Editing an antibody Fv against a Pandoraea oxalativorans thioesterase domain-containing protein

The target is a thioesterase domain-containing protein from Pandoraea oxalativorans, possibly a single domain of it.

Target sequence: MAIVFAFTYKGFRMLCTALPETGGGFRATAQISSLTPGVSHDDRVITVHGGVYVKGPAAIEGAASLARMWVDAHPTK

Starting Fv, numbered sequentially along each chain: VH: QVQLVESGGGVVQPGRSLRLSCAASGFTFEDSVMHWVRQAPGKGLEWVAIIRFSGSNKYYADSVKGRFTISRDNSKNTLHLQMNSLRAEDTAIYYCARALGIIDSPSPGGAMDVWGQGTTVTVSS VL: QSVLTQPPSVSEAPRQRVTISCSGSSSEIAGRDINWYQQFPGKAPKLLIYYDNERLSGVSDRFSGSKSGTSASLAISGLQSEDEAYYYCAAFDDDTKSGVFGGGTKLTVL

All structures and outcomes here come from prediction, and none has been measured in an experiment.

The first variant combines heavy-chain A99D and G109L and is strongly disfavored by the calculation. Both CDR-H3 residues originally lie at the margin of a target strand, Ala99 near Phe5 and Gly109 near Ala6 and Phe7. Added charge or bulk may be hard to accommodate, but the variant has no reliable placement from which to judge.

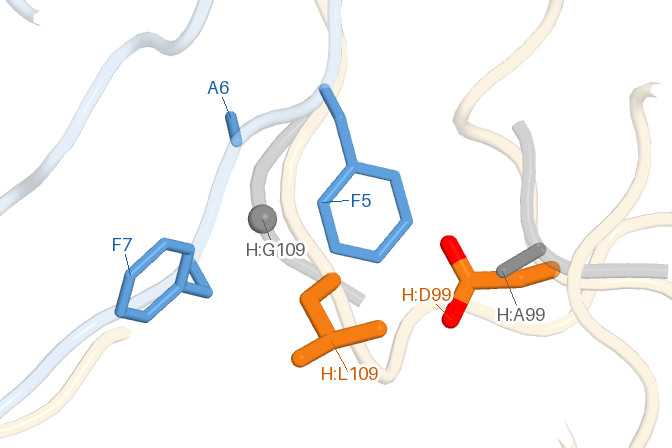
Heavy-chain G109L and A99D beside target Phe5, Ala6 and Phe7, with old side chains gray, new ones orange and target residues blue. In every panel, a dashed line is a polar contact in that particular model; only those that persist from model to model count as bonds in the text.

Heavy-chain F53V with light-chain Y51D is expected to be a much weaker binder than the start. Phe53 in CDR-H2 rests against target Phe5 and the helical residues Pro57, Ile60 and Glu61, while Tyr51 in CDR-L2 meets target Ala6 and Arg13. The complex becomes uncertain, plausibly because both aromatic surfaces are removed.

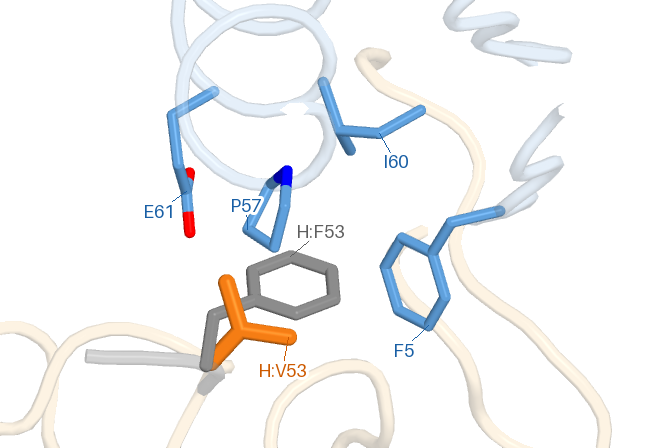
Heavy-chain F53V, superposed on the earlier pose, with target Phe5, Pro57, Ile60 and Glu61.

With light-chain D33E and D95N, the modelled interaction gets far weaker. Asp33 in CDR-L1 touches target Thr8 and forms a salt bridge with Arg13, and Asp95 in CDR-L3 lies against target Tyr9 and Lys10. One edit lengthens an acid and the other neutralizes one, both beside basic residues, but no dependable structure shows which matters.

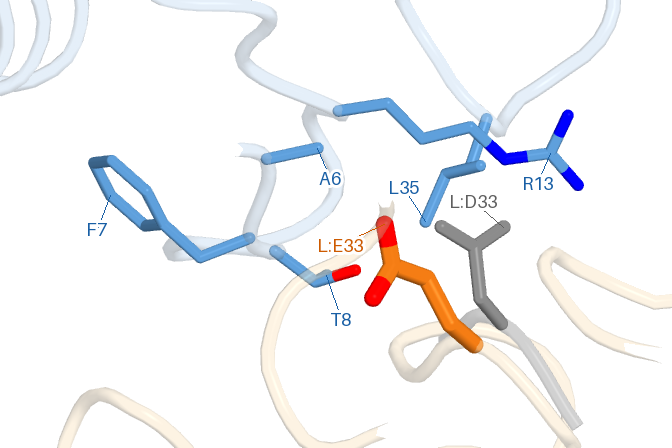
Light-chain D33E with target Ala6, Phe7, Thr8, Arg13 and Leu35.

Heavy-chain R52G and light-chain D94S are predicted to weaken binding greatly. Arg52 in CDR-H2 pairs with target Glu61. Asp94 in CDR-L3 pairs with target Arg68, contacts Phe7 and makes a backbone hydrogen bond to Thr8. Losing both salt bridges may be why the Fv can no longer be placed with confidence.

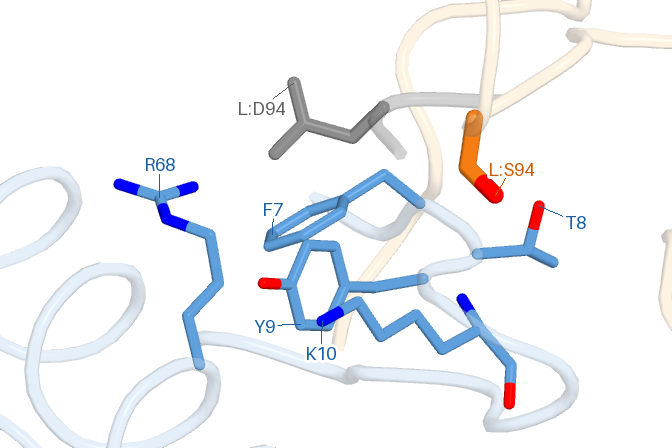
Light-chain D94S, superposed on the earlier pose, with target Phe7, Thr8, Tyr9, Lys10 and Arg68.

The calculation also heavily disfavors heavy-chain N57R with light-chain D33L. Asn57 in CDR-H2 hydrogen-bonds to target Glu61, and although arginine could in principle pair with that acid, leucine cannot replace the salt bridge from Asp33 to target Arg13. No trustworthy complex emerges, and the start remains the best design so far.

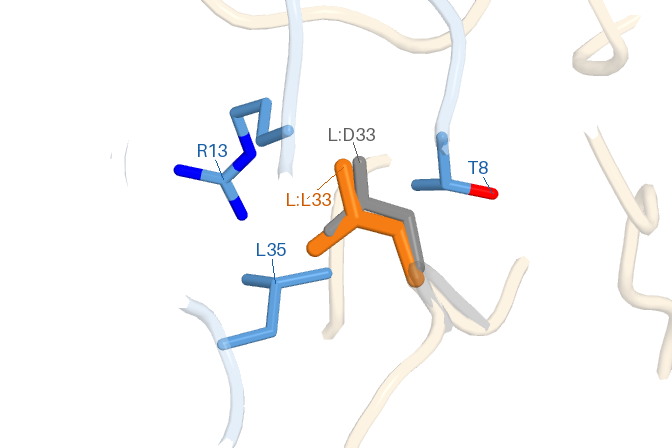
Light-chain D33L, superposed on the earlier pose, with target Thr8, Arg13 and Leu35.

Light-chain G31H and T96N are predicted to strengthen binding greatly, and both are carried forward. In CDR-L3, Thr96 has no consistent partner, whereas the Asn96 amide hydrogen-bonds to the backbone of target Ala6. His31 in CDR-L1 keeps the glycine's glancing contacts with target Thr8, Gly11 and Leu35 and extends them to Thr36. Light-chain Asp94 also shifts from target Phe7 toward Tyr9. The new bond to the strand is a plausible source of the gain, though the edits are not separated.

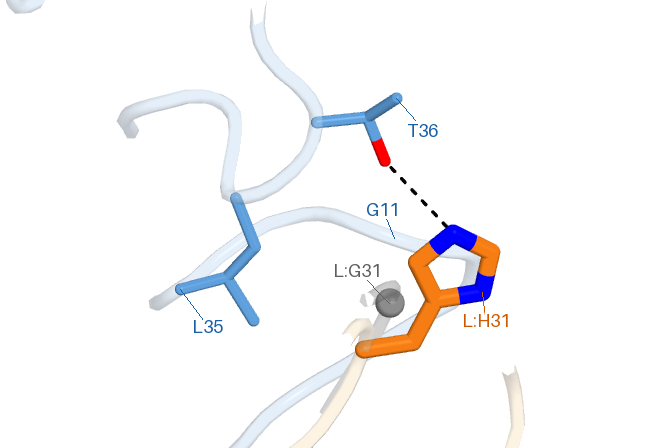
Light-chain G31H with target Gly11, Leu35 and Thr36.

Heavy-chain S107E with the light-chain reversion H31G is expected to hurt, and is set aside. Glu107 in CDR-H3 only grazes target Val4, where serine has no persistent contact, and Gly31 loses touch with target Gly11 and Thr36. The cost could come from the missing histidine or from a charge near a nonpolar residue.

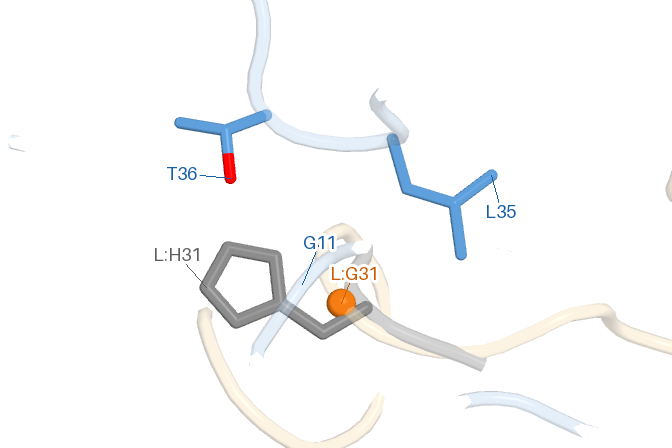
Light-chain H31G with target Gly11, Leu35 and Thr36.

Heavy-chain L100D and G109L are favored by the calculation and join the best design so far. Leu100 in CDR-H3 only brushes target Ile3, but Asp100 meets Phe5 and hydrogen-bonds to the Ala6 backbone. Leu109 trades the glycine's backbone bond to target Ala6 for hydrophobic contact with Val4 and Leu15, and heavy-chain Ile103 gains a backbone bond to target Ala2. The loop appears to fit the strand better. G109L, which fared poorly alongside A99D, is thus acceptable in this setting.

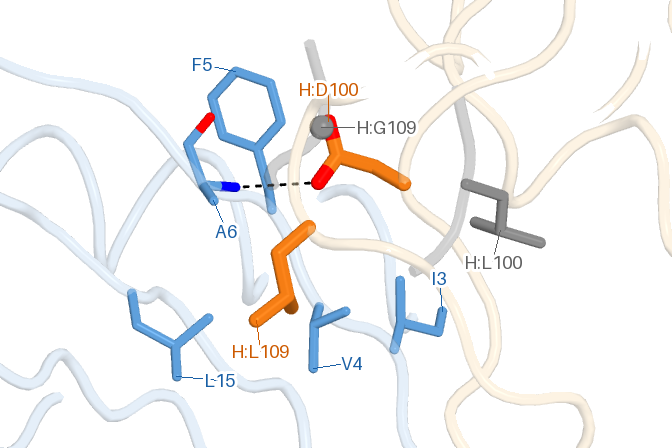
Heavy-chain L100D and G109L with target Ile3, Val4, Phe5, Ala6 and Leu15.

Heavy-chain A99D with light-chain Y51F leaves the modelled interaction about the same, so neither is retained. Tyr51 at this stage contacts target Arg13, and Phe51, lacking the hydroxyl, also reaches nonpolar Ala6 and Leu15. Asp99 comes just within reach of target Phe5, while heavy-chain Ile103 loses its hold on target Ala2 and Val4. Gains and losses may cancel.

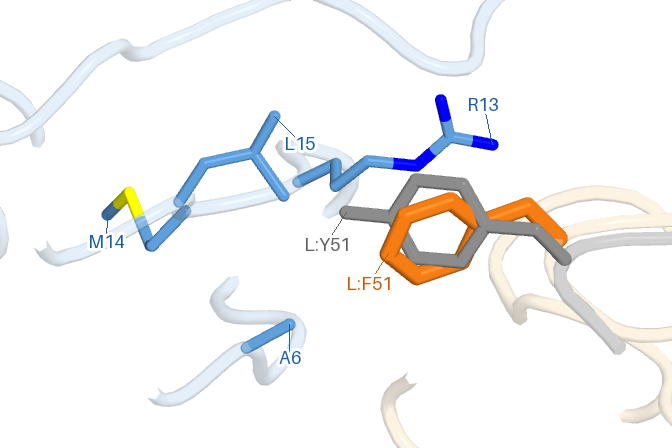
Light-chain Y51F with target Ala6, Arg13, Met14 and Leu15.

Heavy-chain D31Y and I102M make little difference to predicted binding and are not adopted. Tyr31 in CDR-H1 preserves the aspartate's contact with target Ile3 and extends to Pro57, while Met102 in CDR-H3 meets target Met1 as isoleucine does. Light-chain Asp94 loses a hydrogen bond to target Thr8, perhaps offsetting the added surface.

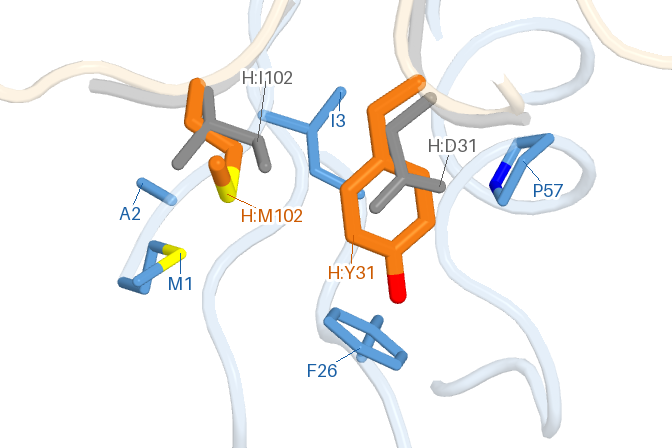
Heavy-chain D31Y and I102M with target Met1, Ala2, Ile3, Phe26 and Pro57.

A much weaker binder is expected from heavy-chain R52Q with light-chain D33Y. The edits remove the charges that pair with target Glu61 and Arg13, respectively, and Arg52 also lies against target Phe5 in the best design so far. The variant's placement is unresolved, consistent with a need for at least one of these salt bridges.

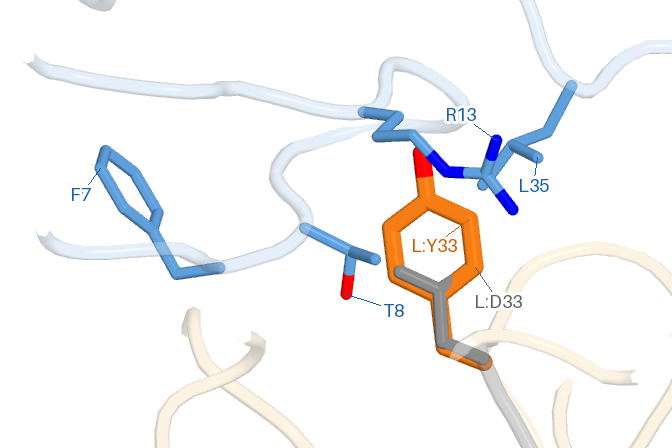
Light-chain D33Y, superposed on the earlier pose, with target Phe7, Thr8, Arg13 and Leu35.

The modelled interaction gets weaker with heavy-chain F53L and G101Y, which are dropped. Leu53 still reaches target Pro57 and Ile60 but loses Phe5. In CDR-H3, Tyr101 rests against target Val4 without the backbone hydrogen bond that glycine makes there, and heavy-chain Asp100 and Ile103 lose their bonds to the target backbone too. The bulky ring may disturb the loop's pairing with the strand.

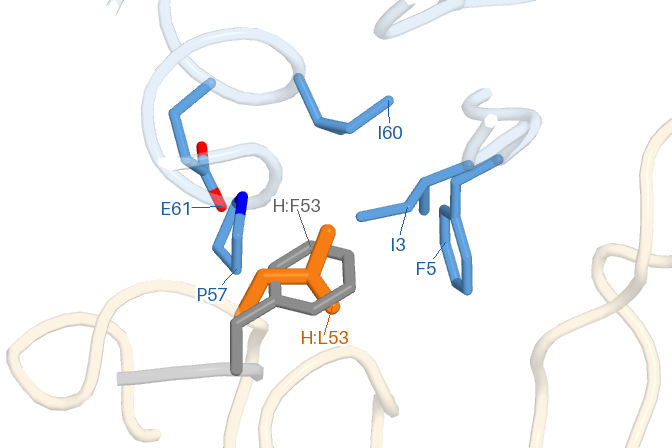
Heavy-chain F53L with target Ile3, Phe5, Pro57, Ile60 and Glu61.

Heavy-chain D31Y together with light-chain Y51F is expected to help, and this variant becomes the best design so far. Tyr31 again adds target Pro57 to Ile3, and Phe51 adds target Ala6 to Arg13. Heavy-chain Ala99 now contacts target Phe5, while Asp100 withdraws from it and loses its bond to Ala6. Each edit appeared earlier in a neutral pair, so their broader nonpolar contacts may add together, or their earlier partners may have masked a benefit.

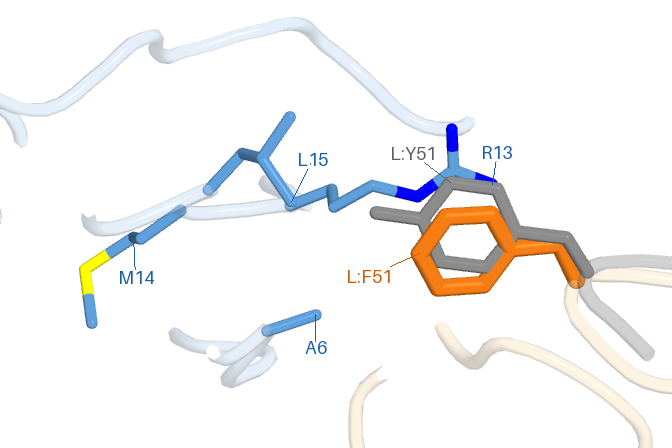
Light-chain Y51F with target Ala6, Arg13, Met14 and Leu15.

Light-chain R32N and N96G are predicted to weaken binding and are not kept. In CDR-L1, Asn32 gains a hydrogen bond to target Thr8, where arginine only skims Leu35. Gly96, however, gives up the asparagine's bonds to the backbone of target Ala6 and Thr8 and its contact with Phe7. That loss probably outweighs the gains, which include a salt bridge from heavy-chain Glu30 to target Lys55.

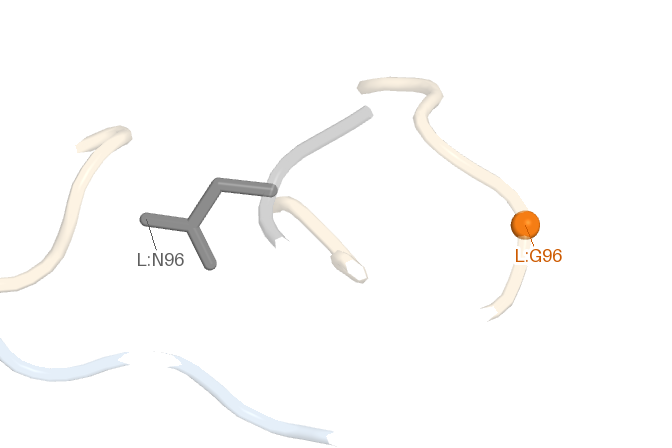
Light-chain N96G, with the old binder superposed on the new pose and no target residue near enough to draw.

Heavy-chain F53V with light-chain F92I is strongly disfavored by the calculation. Val53 retains target Phe5 and Pro57 but falls short of Ile60 and Glu61, and heavy-chain Ala99 loses Phe5. Position 92 in CDR-L3 makes only faint contact with target Thr8 before and after. An underfilled site against the helix is the likelier cause, although Phe92 could matter to the Fv's own structure.

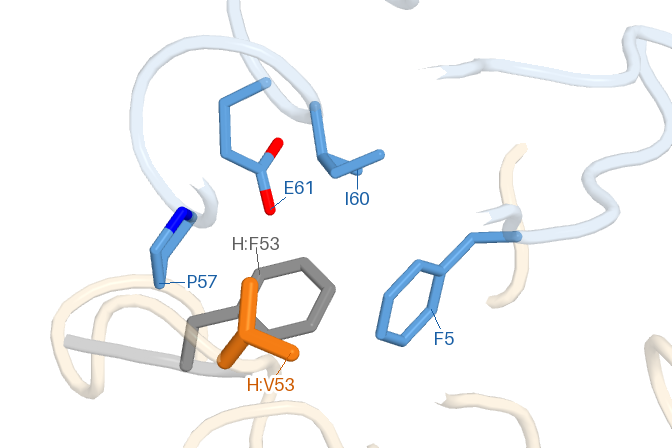
Heavy-chain F53V with target Phe5, Pro57, Ile60 and Glu61.

Heavy-chain F53Y and D100N are expected to give a weaker binder, leaving the best design so far unchanged. Tyr53 holds target Pro57 and Ile60 but loses Phe5 and Glu61, even as Asn100 makes fuller contact with Phe5 than aspartate does. Light-chain Asn96 also loses its bond to target Thr8. An aromatic ring alone may not suffice at position 53, where the hydroxyl could shift its seating.

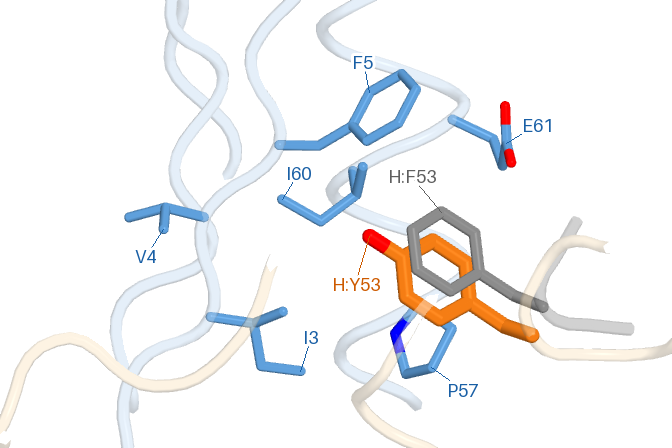
Heavy-chain F53Y with target Ile3, Val4, Phe5, Pro57, Ile60 and Glu61.

With heavy-chain A99P and light-chain D33E, the modelled interaction weakens, and both are discarded. Pro99 meets target Phe5 as alanine does. Glu33 preserves the salt bridge to target Arg13 but exchanges Thr8 for Leu35, and light-chain Asp94 and Asp95 lose bonds to the backbone of target Lys10 and Thr8. The longer acid may displace the light chain, or proline may reshape CDR-H3, whose contacts also shift.

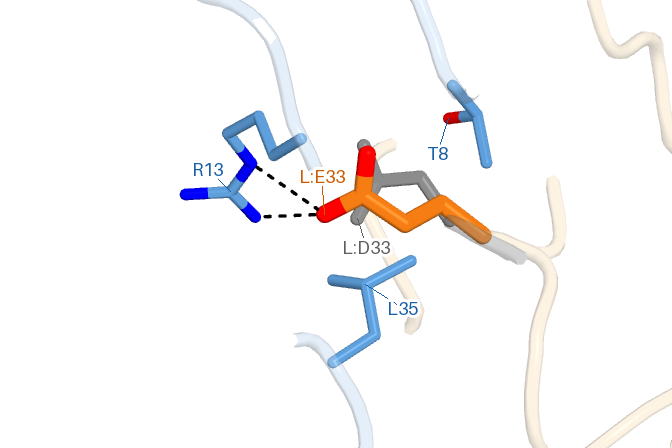
Light-chain D33E with target Thr8, Arg13 and Leu35.

Heavy-chain R52K with light-chain D93S is expected to hurt. Lys52 loses the arginine's salt bridge to target Glu61 and its contact with Phe7, yet stays near the like charge of Arg68. Ser93 in CDR-L3 turns a marginal contact with target Thr8 into a hydrogen bond to its backbone, apparently too little to compensate. Arginine's reach and flat guanidinium group may matter as well as its charge.

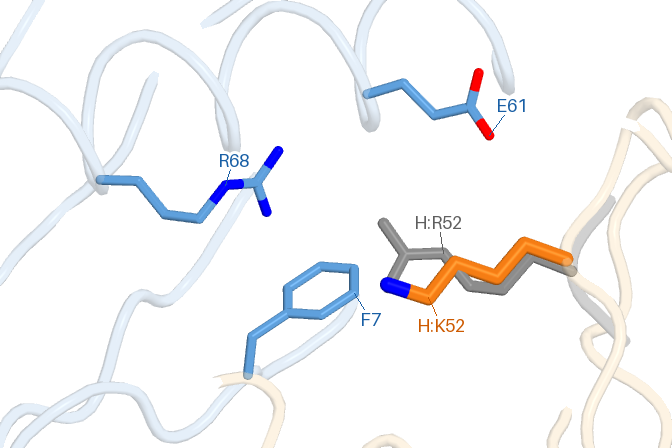
Heavy-chain R52K with target Phe7, Glu61 and Arg68.

The best design overall carries heavy-chain D31Y, L100D and G109L and light-chain G31H, Y51F and T96N. Its interface is modelled with confidence, and it is predicted to bind far more strongly than the start.

Final Fv: VH: QVQLVESGGGVVQPGRSLRLSCAASGFTFEYSVMHWVRQAPGKGLEWVAIIRFSGSNKYYADSVKGRFTISRDNSKNTLHLQMNSLRAEDTAIYYCARADGIIDSPSPLGAMDVWGQGTTVTVSS VL: QSVLTQPPSVSEAPRQRVTISCSGSSSEIAHRDINWYQQFPGKAPKLLIYFDNERLSGVSDRFSGSKSGTSASLAISGLQSEDEAYYYCAAFDDDNKSGVFGGGTKLTVL

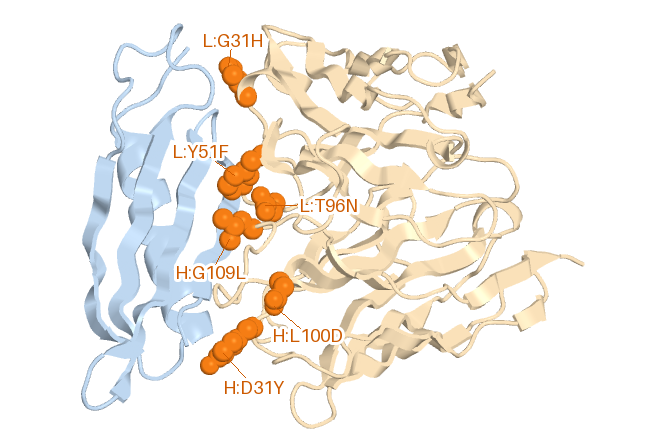
The whole final complex, with the target pale blue, the binder pale orange and side chains that differ from the start as orange spheres.

The predictions favor a binder that follows the target's N-terminal strand and satisfies its backbone. Heavy-chain Ile103 and Gly101 pair with target Ala2 and Val4, light-chain Asn96 offers an amide to Ala6 and Thr8, and light-chain Asp94 and Asp95 continue along Thr8 to Lys10. Around these bonds, the favored designs supply hydrophobic surface: heavy-chain Phe53 spans target Phe5 and the helix at Pro57 and Ile60, heavy-chain Tyr31 covers Ile3 and Pro57, heavy-chain Leu109 meets Val4, and light-chain Phe51 lies against Ala6 and Arg13. Light-chain His31 reaches the target loops at Gly11 and Thr36. The favored charge pairs are heavy-chain Arg52 with target Glu61, light-chain Asp33 with Arg13, and a CDR-L3 aspartate with Arg68.

The predictions argue against replacing heavy-chain Phe53 or Arg52 or light-chain Asp33, even with close relatives, and against adding bulk at heavy-chain Gly101 or removing the side chain of light-chain Asn96. Because every variant carries a pair of edits, these preferences are inferences, best supported where different substitutions at one position point the same way.